# Design review: a minibinder against bacterial phosphoglycolate phosphatase

Target sequence: MVKVIFFDFDGVILDSMPIRDYGFKKIFKEFPQKEVEDFLVYHNNNGGLSRFHKIEYFYTNILKKTISEKEIEIYANEFSEIMKNELINKKYLISDTLNFIRKNNDNFIYHIVSGSEQKELRFLCKKLDIDKYFKSIEGSPTVKNDLVKNILDKEKYKKEESILIGDSINDYEAALINGISFFGFNNASLKDKGQYLDRFINLEGILNGKL

Starting binder: SDDEAMRRFFERQKELYPELKRIARAHGVSDAEFRALFFEVFPRHHEWDEFEREVREALAEAIARQ

Structure prediction before any mutation:
Amino acid sequence: MVKVIFFDFDGVILDSMPIRDYGFKKIFKEFPQKEVEDFLVYHNNNGGLSRFHKIEYFYTNILKKTISEKEIEIYANEFSEIMKNELINKKYLISDTLNFIRKNNDNFIYHIVSGSEQKELRFLCKKLDIDKYFKSIEGSPTVKNDLVKNILDKEKYKKEESILIGDSINDYEAALINGISFFGFNNASLKDKGQYLDRFINLEGILNGKL
Amino acid sequence: SDDEAMRRFFERQKELYPELKRIARAHGVSDAEFRALFFEVFPRHHEWDEFEREVREALAEAIARQ
């Protein structure tokens, strides 16, 4: 019986991608338009990867230039300041997810594991008044594979009683590596990656009612 | 200015996205389908009127295919 739910944040709890796309357009506004467009395509296809990885990818793979760790940090901090100002809008909370979380708060232990930068993530959850539902809220630069592993080890959760719900291939990979069940959400390309959740309203029946 | 145009684009997007998402759902286009069509259009546009027109057309086509 499932007792622990690991949630991705972006695309599962907060429908944040329009605002994150804007953030990248803004920090990269001085670069050639075509290269920024190519970056946004990469970003949209890799929702689970950290901004640190994506900024490095923009330079090394799209621009074909080097970038220092210090310079990556400067862009990442600028991006984070935009996100802190723009993502505190409860209109972007995914109501199906929040309704499930609130209704079942006594039935499951919840954690957030995210590619989002950890200080920003915790700030957003507090400002959106959702931090209270989660036993922990964990983000980058620690990679998601290790975030899940560290929580499983620390809390001594049984893998067969734990699930991960995510909207990206990186969520699937984190579940697979850690030996926990995966439910894809909000991304049809995940329908052949373990189980897939069309609507959160049905999750209780899925977890309990499958004889 | 270009900065002001970008700000206006963003402020209008914050209202358009949830509005169109509700319309899509009401007409049988899933949240995942709507998300995909929105992000197909978004990287190509820097002008609001062109963006809004194209995303509304993409949604209308998706609704018609239901």

Every structure here is modelled, and each effect on binding is a computational judgment of that interface, not a measurement.

## Lys21 to His

The short version for binder Lys21 to His: likely worse binding, as modelled. In the parent sequence, the best design so far, this first-helix lysine forms a salt bridge with target Asp15. Histidine is shorter and mostly uncharged, so it probably cannot maintain that pairing. The candidate has no reliable placement on the target, and Lys21 stays.

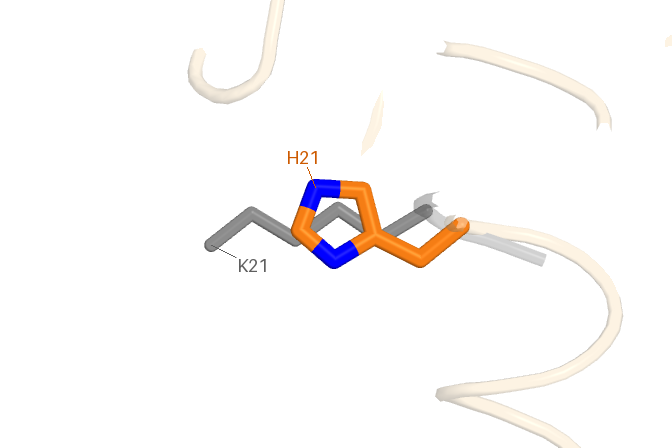
Lys21 to His, with the old binder laid onto the new pose, the old side chain gray and the new one orange; target residues, blue in close-ups, are too distant to appear. The close-ups each come from a single predicted structure, whose polar contacts are dashed; some don't hold up in repeat predictions, and the text doesn't count them.

## Lys21 to Phe and Arg35 to Leu

A quick pass on Lys21 to Phe with Arg35 to Leu: the pair seems to hurt predicted binding. Besides the bridge to target Asp15, it removes a second-helix arginine that pairs with target Asp167 and hydrogen-bonds to the backbone of target Asn186. Hydrophobic side chains can supply none of these interactions, though neither substitution can be blamed alone. The pose is uncertain, and both are dropped.

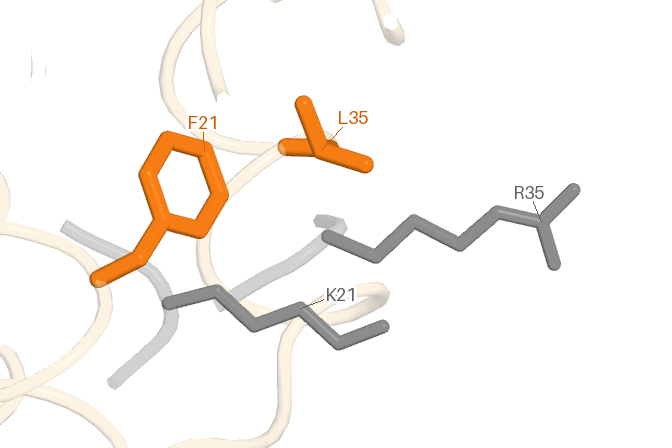
Lys21 to Phe and Arg35 to Leu, with the old binder overlaid on the new pose and no target residue near enough to draw.

## Phe39 to Ile and His45 to Glu

What Phe39 to Ile with His45 to Glu does to predicted binding, relative to the parent sequence, is reduce it. Binder Phe39, in the second helix, rests against target Met17, Pro18 and Asp21, while loop residue His45 makes a backbone hydrogen bond to target Lys25. Isoleucine may cover the patch less well than a ring, but without a dependable pose the cause stays open. Neither is kept.

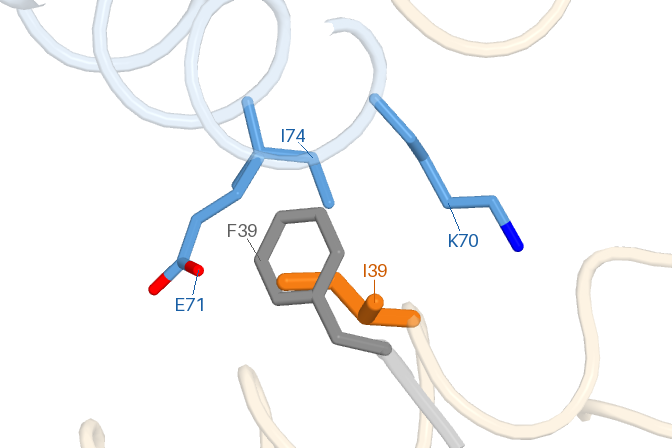
Phe39 to Ile, with the old binder overlaid on the new pose, beside target Lys70, Glu71 and Ile74.

## Arg7 to Leu and His45 to Glu

In short, Arg7 to Leu with His45 to Glu is predicted to bind worse. Binder Arg7, in the first helix, has no consistent target partner, and the candidate cannot be placed with confidence. Glu45 is common to this candidate and the previous one, which makes it a suspect, but it is never tested alone. The parent sequence stands.

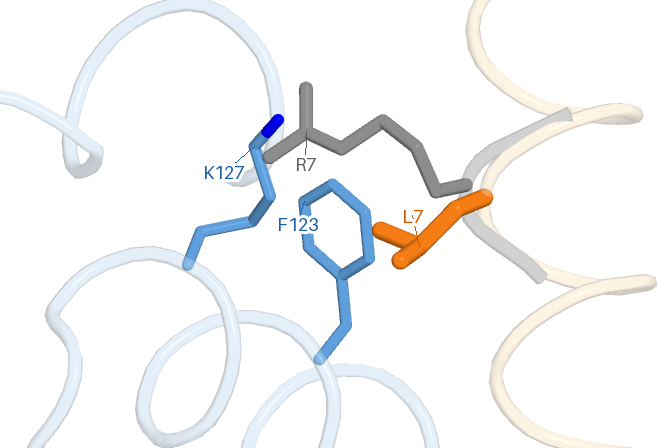
Arg7 to Leu, with the old binder overlaid on the new pose, beside target Phe123 and Lys127.

## Phe10 to Tyr

On a quick pass, Phe10 to Tyr seems to hurt modelled binding. This first-helix ring lies against target Ile19, Tyr22 and Glu86. Tyrosine adds only a hydroxyl, yet the pose becomes unreliable, suggesting a site with little tolerance for extra bulk or polarity. Phe10 stays.

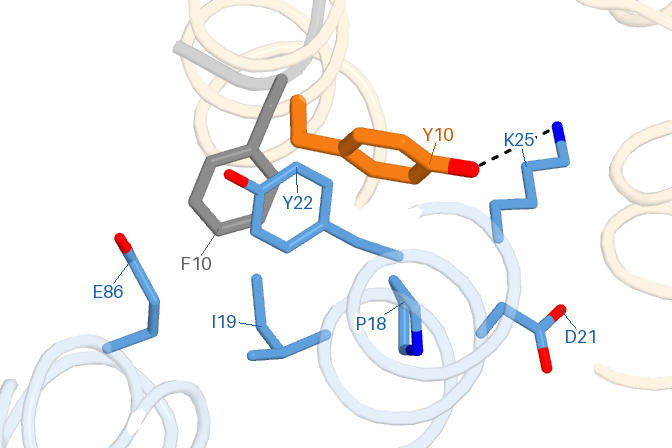
Phe10 to Tyr among target Pro18, Ile19, Asp21, Tyr22, Lys25 and Glu86.

## Phe10 to Arg

The computed effect of Phe10 to Arg is to reduce binding. Arginine could in principle pair with target Glu86, but no convincing pose emerges. A flexible, charged chain is probably a poor substitute for a flat nonpolar ring against target Ile19 and Tyr22. The substitution is dropped.

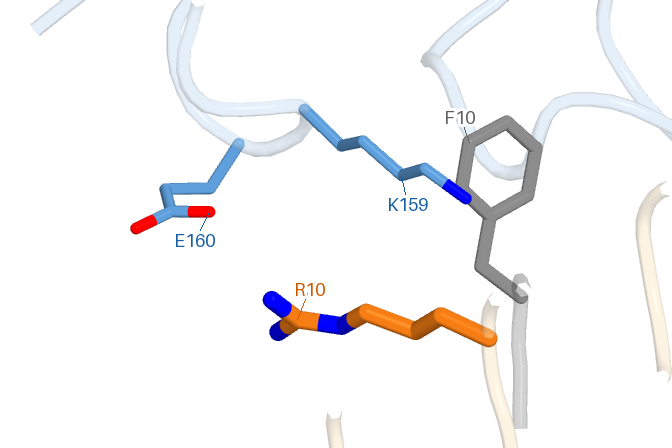
Phe10 to Arg, with the old binder overlaid on the new pose, beside target Lys159 and Glu160.

## Tyr17 to Ala

The short prediction for Tyr17 to Ala: likely worse binding. From the first helix, binder Tyr17 hydrogen-bonds to target Asp15 and leans on both that residue and target Pro18. A methyl group offers neither the hydroxyl nor the broad surface, which plausibly explains the unsettled pose. Tyr17 is retained.

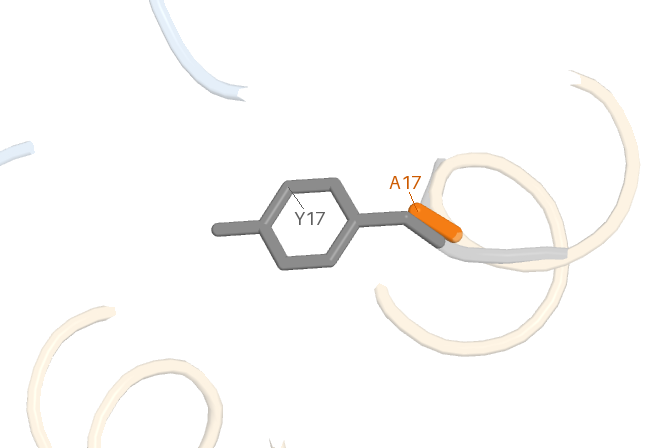
Tyr17 to Ala, with the old binder overlaid on the new pose and no target residue within drawing range.

## His46 to Gln

A quick pass on His46 to Gln: it seems binding-neutral in the prediction. The binder's loop histidine both touches target Gln33 and hydrogen-bonds to it. Glutamine keeps the contact without the bond, which suggests that this bond contributes little. The parent sequence is unchanged.

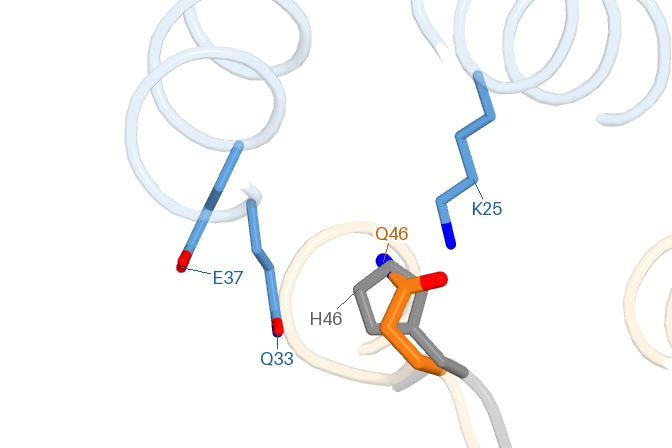
His46 to Gln with target Lys25, Gln33 and Glu37.

## Phe38 to Trp and His46 to Asn

What Phe38 to Trp with His46 to Asn does to predicted binding is improve it. Binder Phe38, in the second helix, has no regular target contact, whereas the larger tryptophan just grazes target Pro18. Asn46 lies against target Gln33 without histidine's hydrogen bond. Elsewhere, binder Arg44 gains a backbone hydrogen bond to that glutamine, and binder Phe39 loses contact with target Asp21.

The added reach or a resettled loop could be responsible, and the two cannot be separated. Both substitutions enter the parent sequence.

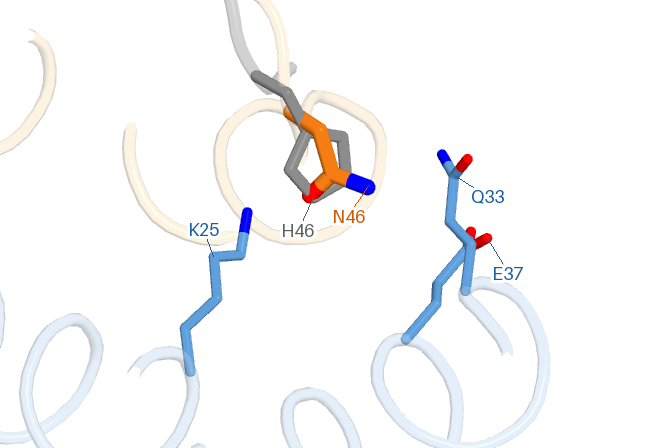
His46 to Asn with target Lys25, Gln33 and Glu37.

## Phe10 to Pro

The short version for Phe10 to Pro: far worse predicted binding. Proline removes the aromatic surface facing target Ile19, Tyr22 and Glu86. It also lacks the backbone hydrogen needed for helical bonding, so it may distort the first helix. No trustworthy pose results, and Phe10 stays.

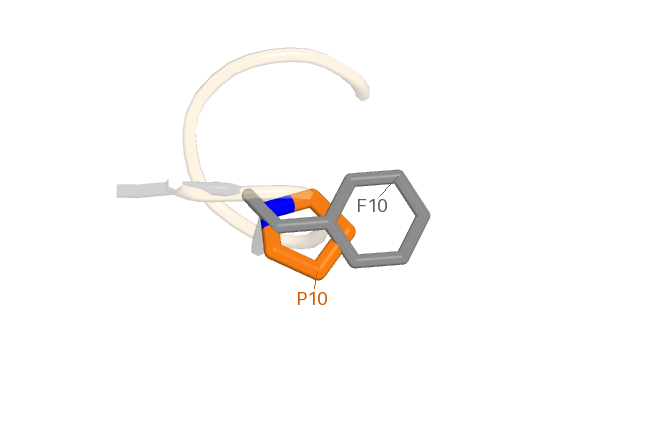
Phe10 to Pro, with the old binder overlaid on the new pose and no target residue close enough to show.

## Phe10 to Ile and Tyr17 to Ser

On a quick pass, Phe10 to Ile with Tyr17 to Ser seems to hurt modelled binding severely. The first helix loses two rings that together cover target Asp15, Pro18, Ile19, Tyr22 and Glu86, and the binder's placement becomes uncertain. Isoleucine stays hydrophobic and serine keeps a hydroxyl, but both probably lack the reach. Their separate costs are unknown, and neither is carried forward.

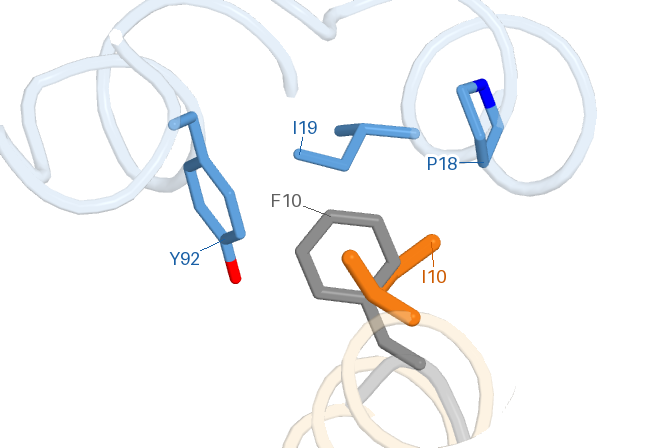
Phe10 to Ile, with the old binder overlaid on the new pose, beside target Pro18, Ile19 and Tyr92.

## Gln13 to Met

Relative to the parent sequence, Gln13 to Met improves predicted binding greatly. The first-helix glutamine hydrogen-bonds to the backbone of target Pro18, while methionine settles against the proline instead. A flexible nonpolar chain probably suits this spot between binder Phe10 and Tyr17 because it extends their hydrophobic surface and avoids the cost of stripping water from an amide. Met13 joins the parent sequence.

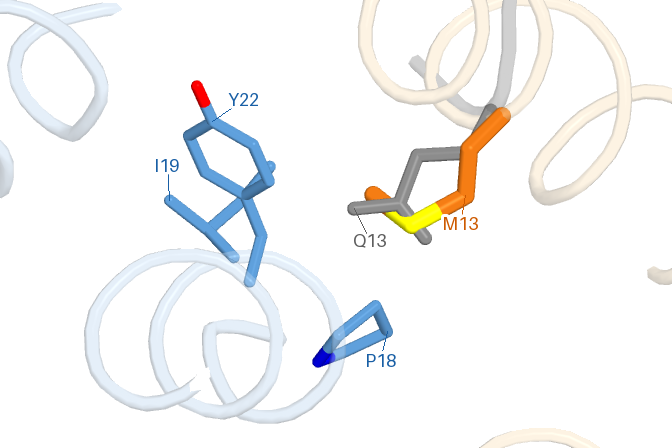
Gln13 to Met with target Pro18, Ile19 and Tyr22.

## Ala32 to Ser

The short prediction for Ala32 to Ser: likely no change in binding. This second-helix alanine sits against target Asn186, and serine touches target Asn187 as well. Meanwhile, binder Phe39 loses contact with target Pro18. These shifts may cancel, or both may be minor. Ala32 stays.

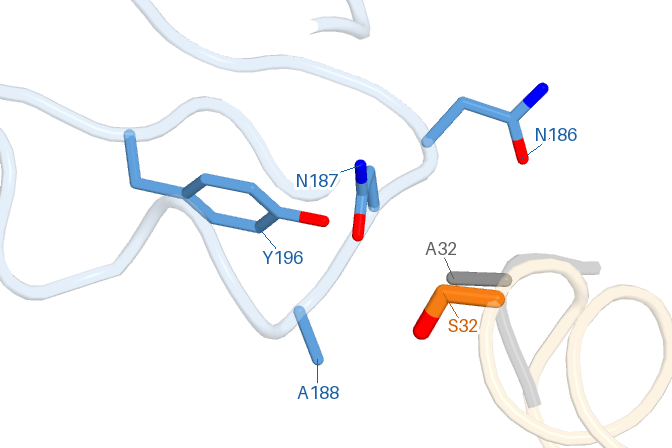
Ala32 to Ser with target Asn186, Asn187, Ala188 and Tyr196.

## Asp31 to Ala

A quick pass on Asp31 to Ala: it seems neutral for computed binding. Either side chain at this second-helix position only brushes target Asn186, so the carboxylate appears to add little at the interface. The parent sequence keeps Asp31.

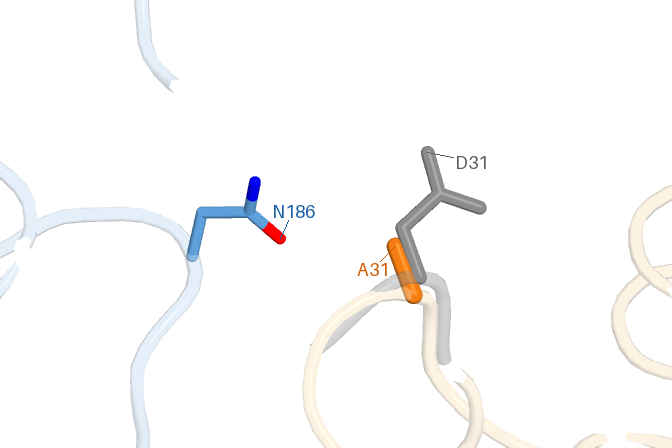
Asp31 to Ala with target Asn186.

## Asp31 to Glu and Phe42 to Ser

What Asp31 to Glu with Phe42 to Ser does to predicted binding is reduce it. The longer Glu31 rests on target Asn186 but brings its negative charge near target Asp15. In the same helix, binder Phe42 covers target Asp21, Lys25 and Leu40, whereas serine makes only a backbone hydrogen bond to that lysine.

Hydrogen bonds also disappear between binder Arg44 and target Gln33, and between binder Asn46 and target Lys25. Binder Arg35 and Phe39 gain contact with target Asn186 and Asp21, respectively, apparently without compensating. Repulsion, lost packing or both could explain the result, and neither substitution is kept.

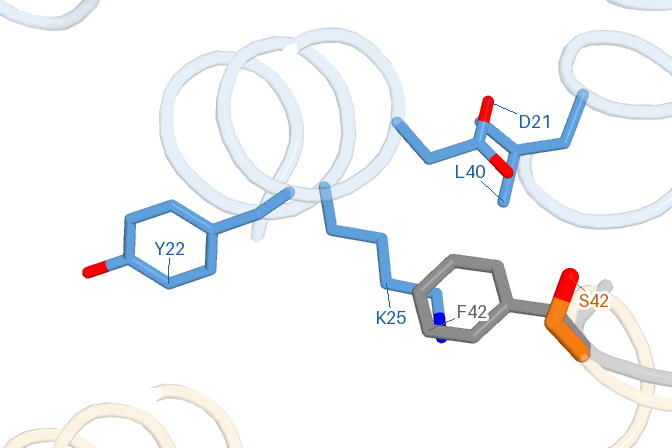
Phe42 to Ser with target Asp21, Tyr22, Lys25 and Leu40.

## Phe39 to Tyr

In short, Phe39 to Tyr is expected to leave binding about the same. In the current parent sequence, the ring meets target Met17, Pro18 and Asn44. Tyrosine gives up the proline, which binder Trp38 picks up, and its hydroxyl finds no hydrogen-bond partner on the target. Packing seems merely redistributed, and the substitution is not adopted.

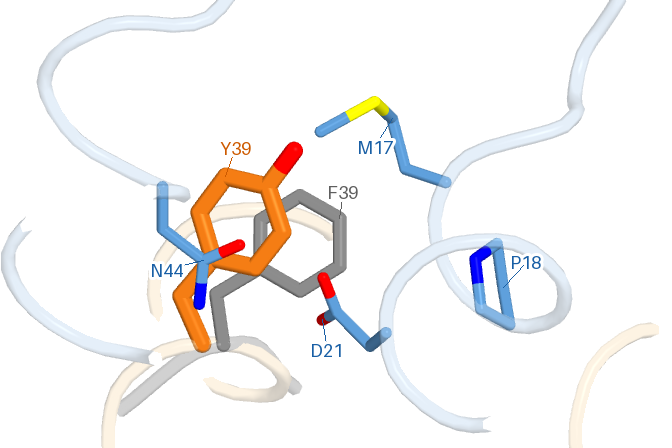
Phe39 to Tyr with target Met17, Pro18, Asp21 and Asn44.

## Phe39 to Arg

A quick pass on Phe39 to Arg: it seems to help predicted binding. Arginine also leaves target Pro18 and retains contact with target Met17 and Asn44. It adds a salt bridge to target Asp21, hydrogen bonds to target His43 and Asn44, and a backbone hydrogen bond to the latter. Binder Met13 now reaches target Tyr22, and binder Tyr17 and Arg35 both meet target Met17.

Since tyrosine changes little, the benefit plausibly comes from a long, positively charged chain that can engage these polar groups. Arg39 is carried forward.

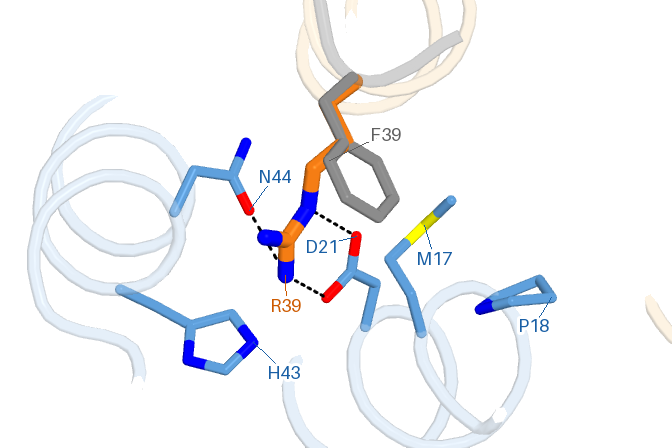
Phe39 to Arg with target Met17, Pro18, Asp21, His43 and Asn44.

## The resulting design

The best design overall combines Gln13 to Met, Phe38 to Trp, Phe39 to Arg and His46 to Asn. It is predicted to bind far better than the starting binder, and its interface is modelled with confidence.

Final binder: SDDEAMRRFFERMKELYPELKRIARAHGVSDAEFRALWREVFPRHNEWDEFEREVREALAEAIARQ

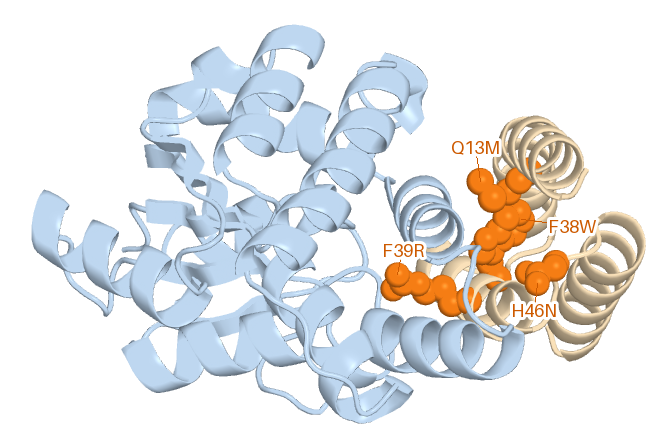
The whole final complex, with the target pale blue, the binder pale orange and side chains that differ from the start as orange spheres.

## What this target wants from a binder

On the binder's first helix, the predictions favor a largely nonpolar strip of Phe10, Met13 and Tyr17 over target Pro18, Ile19 and Tyr22. Phenylalanine is preferred to every alternative tried at position 10, and methionine at 13 gives the largest predicted gain. Binder Tyr17 and Lys21 supply a hydrogen bond and a positive charge for target Asp15.

On the second helix, they favor arginine at 39, facing target Asp21, His43 and Asn44. They also support Arg35 opposite target Asp167, an aromatic Phe42, and Trp38 together with loop residue Asn46, although that evidence comes from paired substitutions. Binder positions 31, 32 and 46 each tolerate a modest change.

The predictions argue against shrinking the aromatic anchors, placing proline at binder position 10, or removing positive charges that face the target's aspartates. Glutamate at binder position 31 or 45 deserves caution, though neither is tested alone.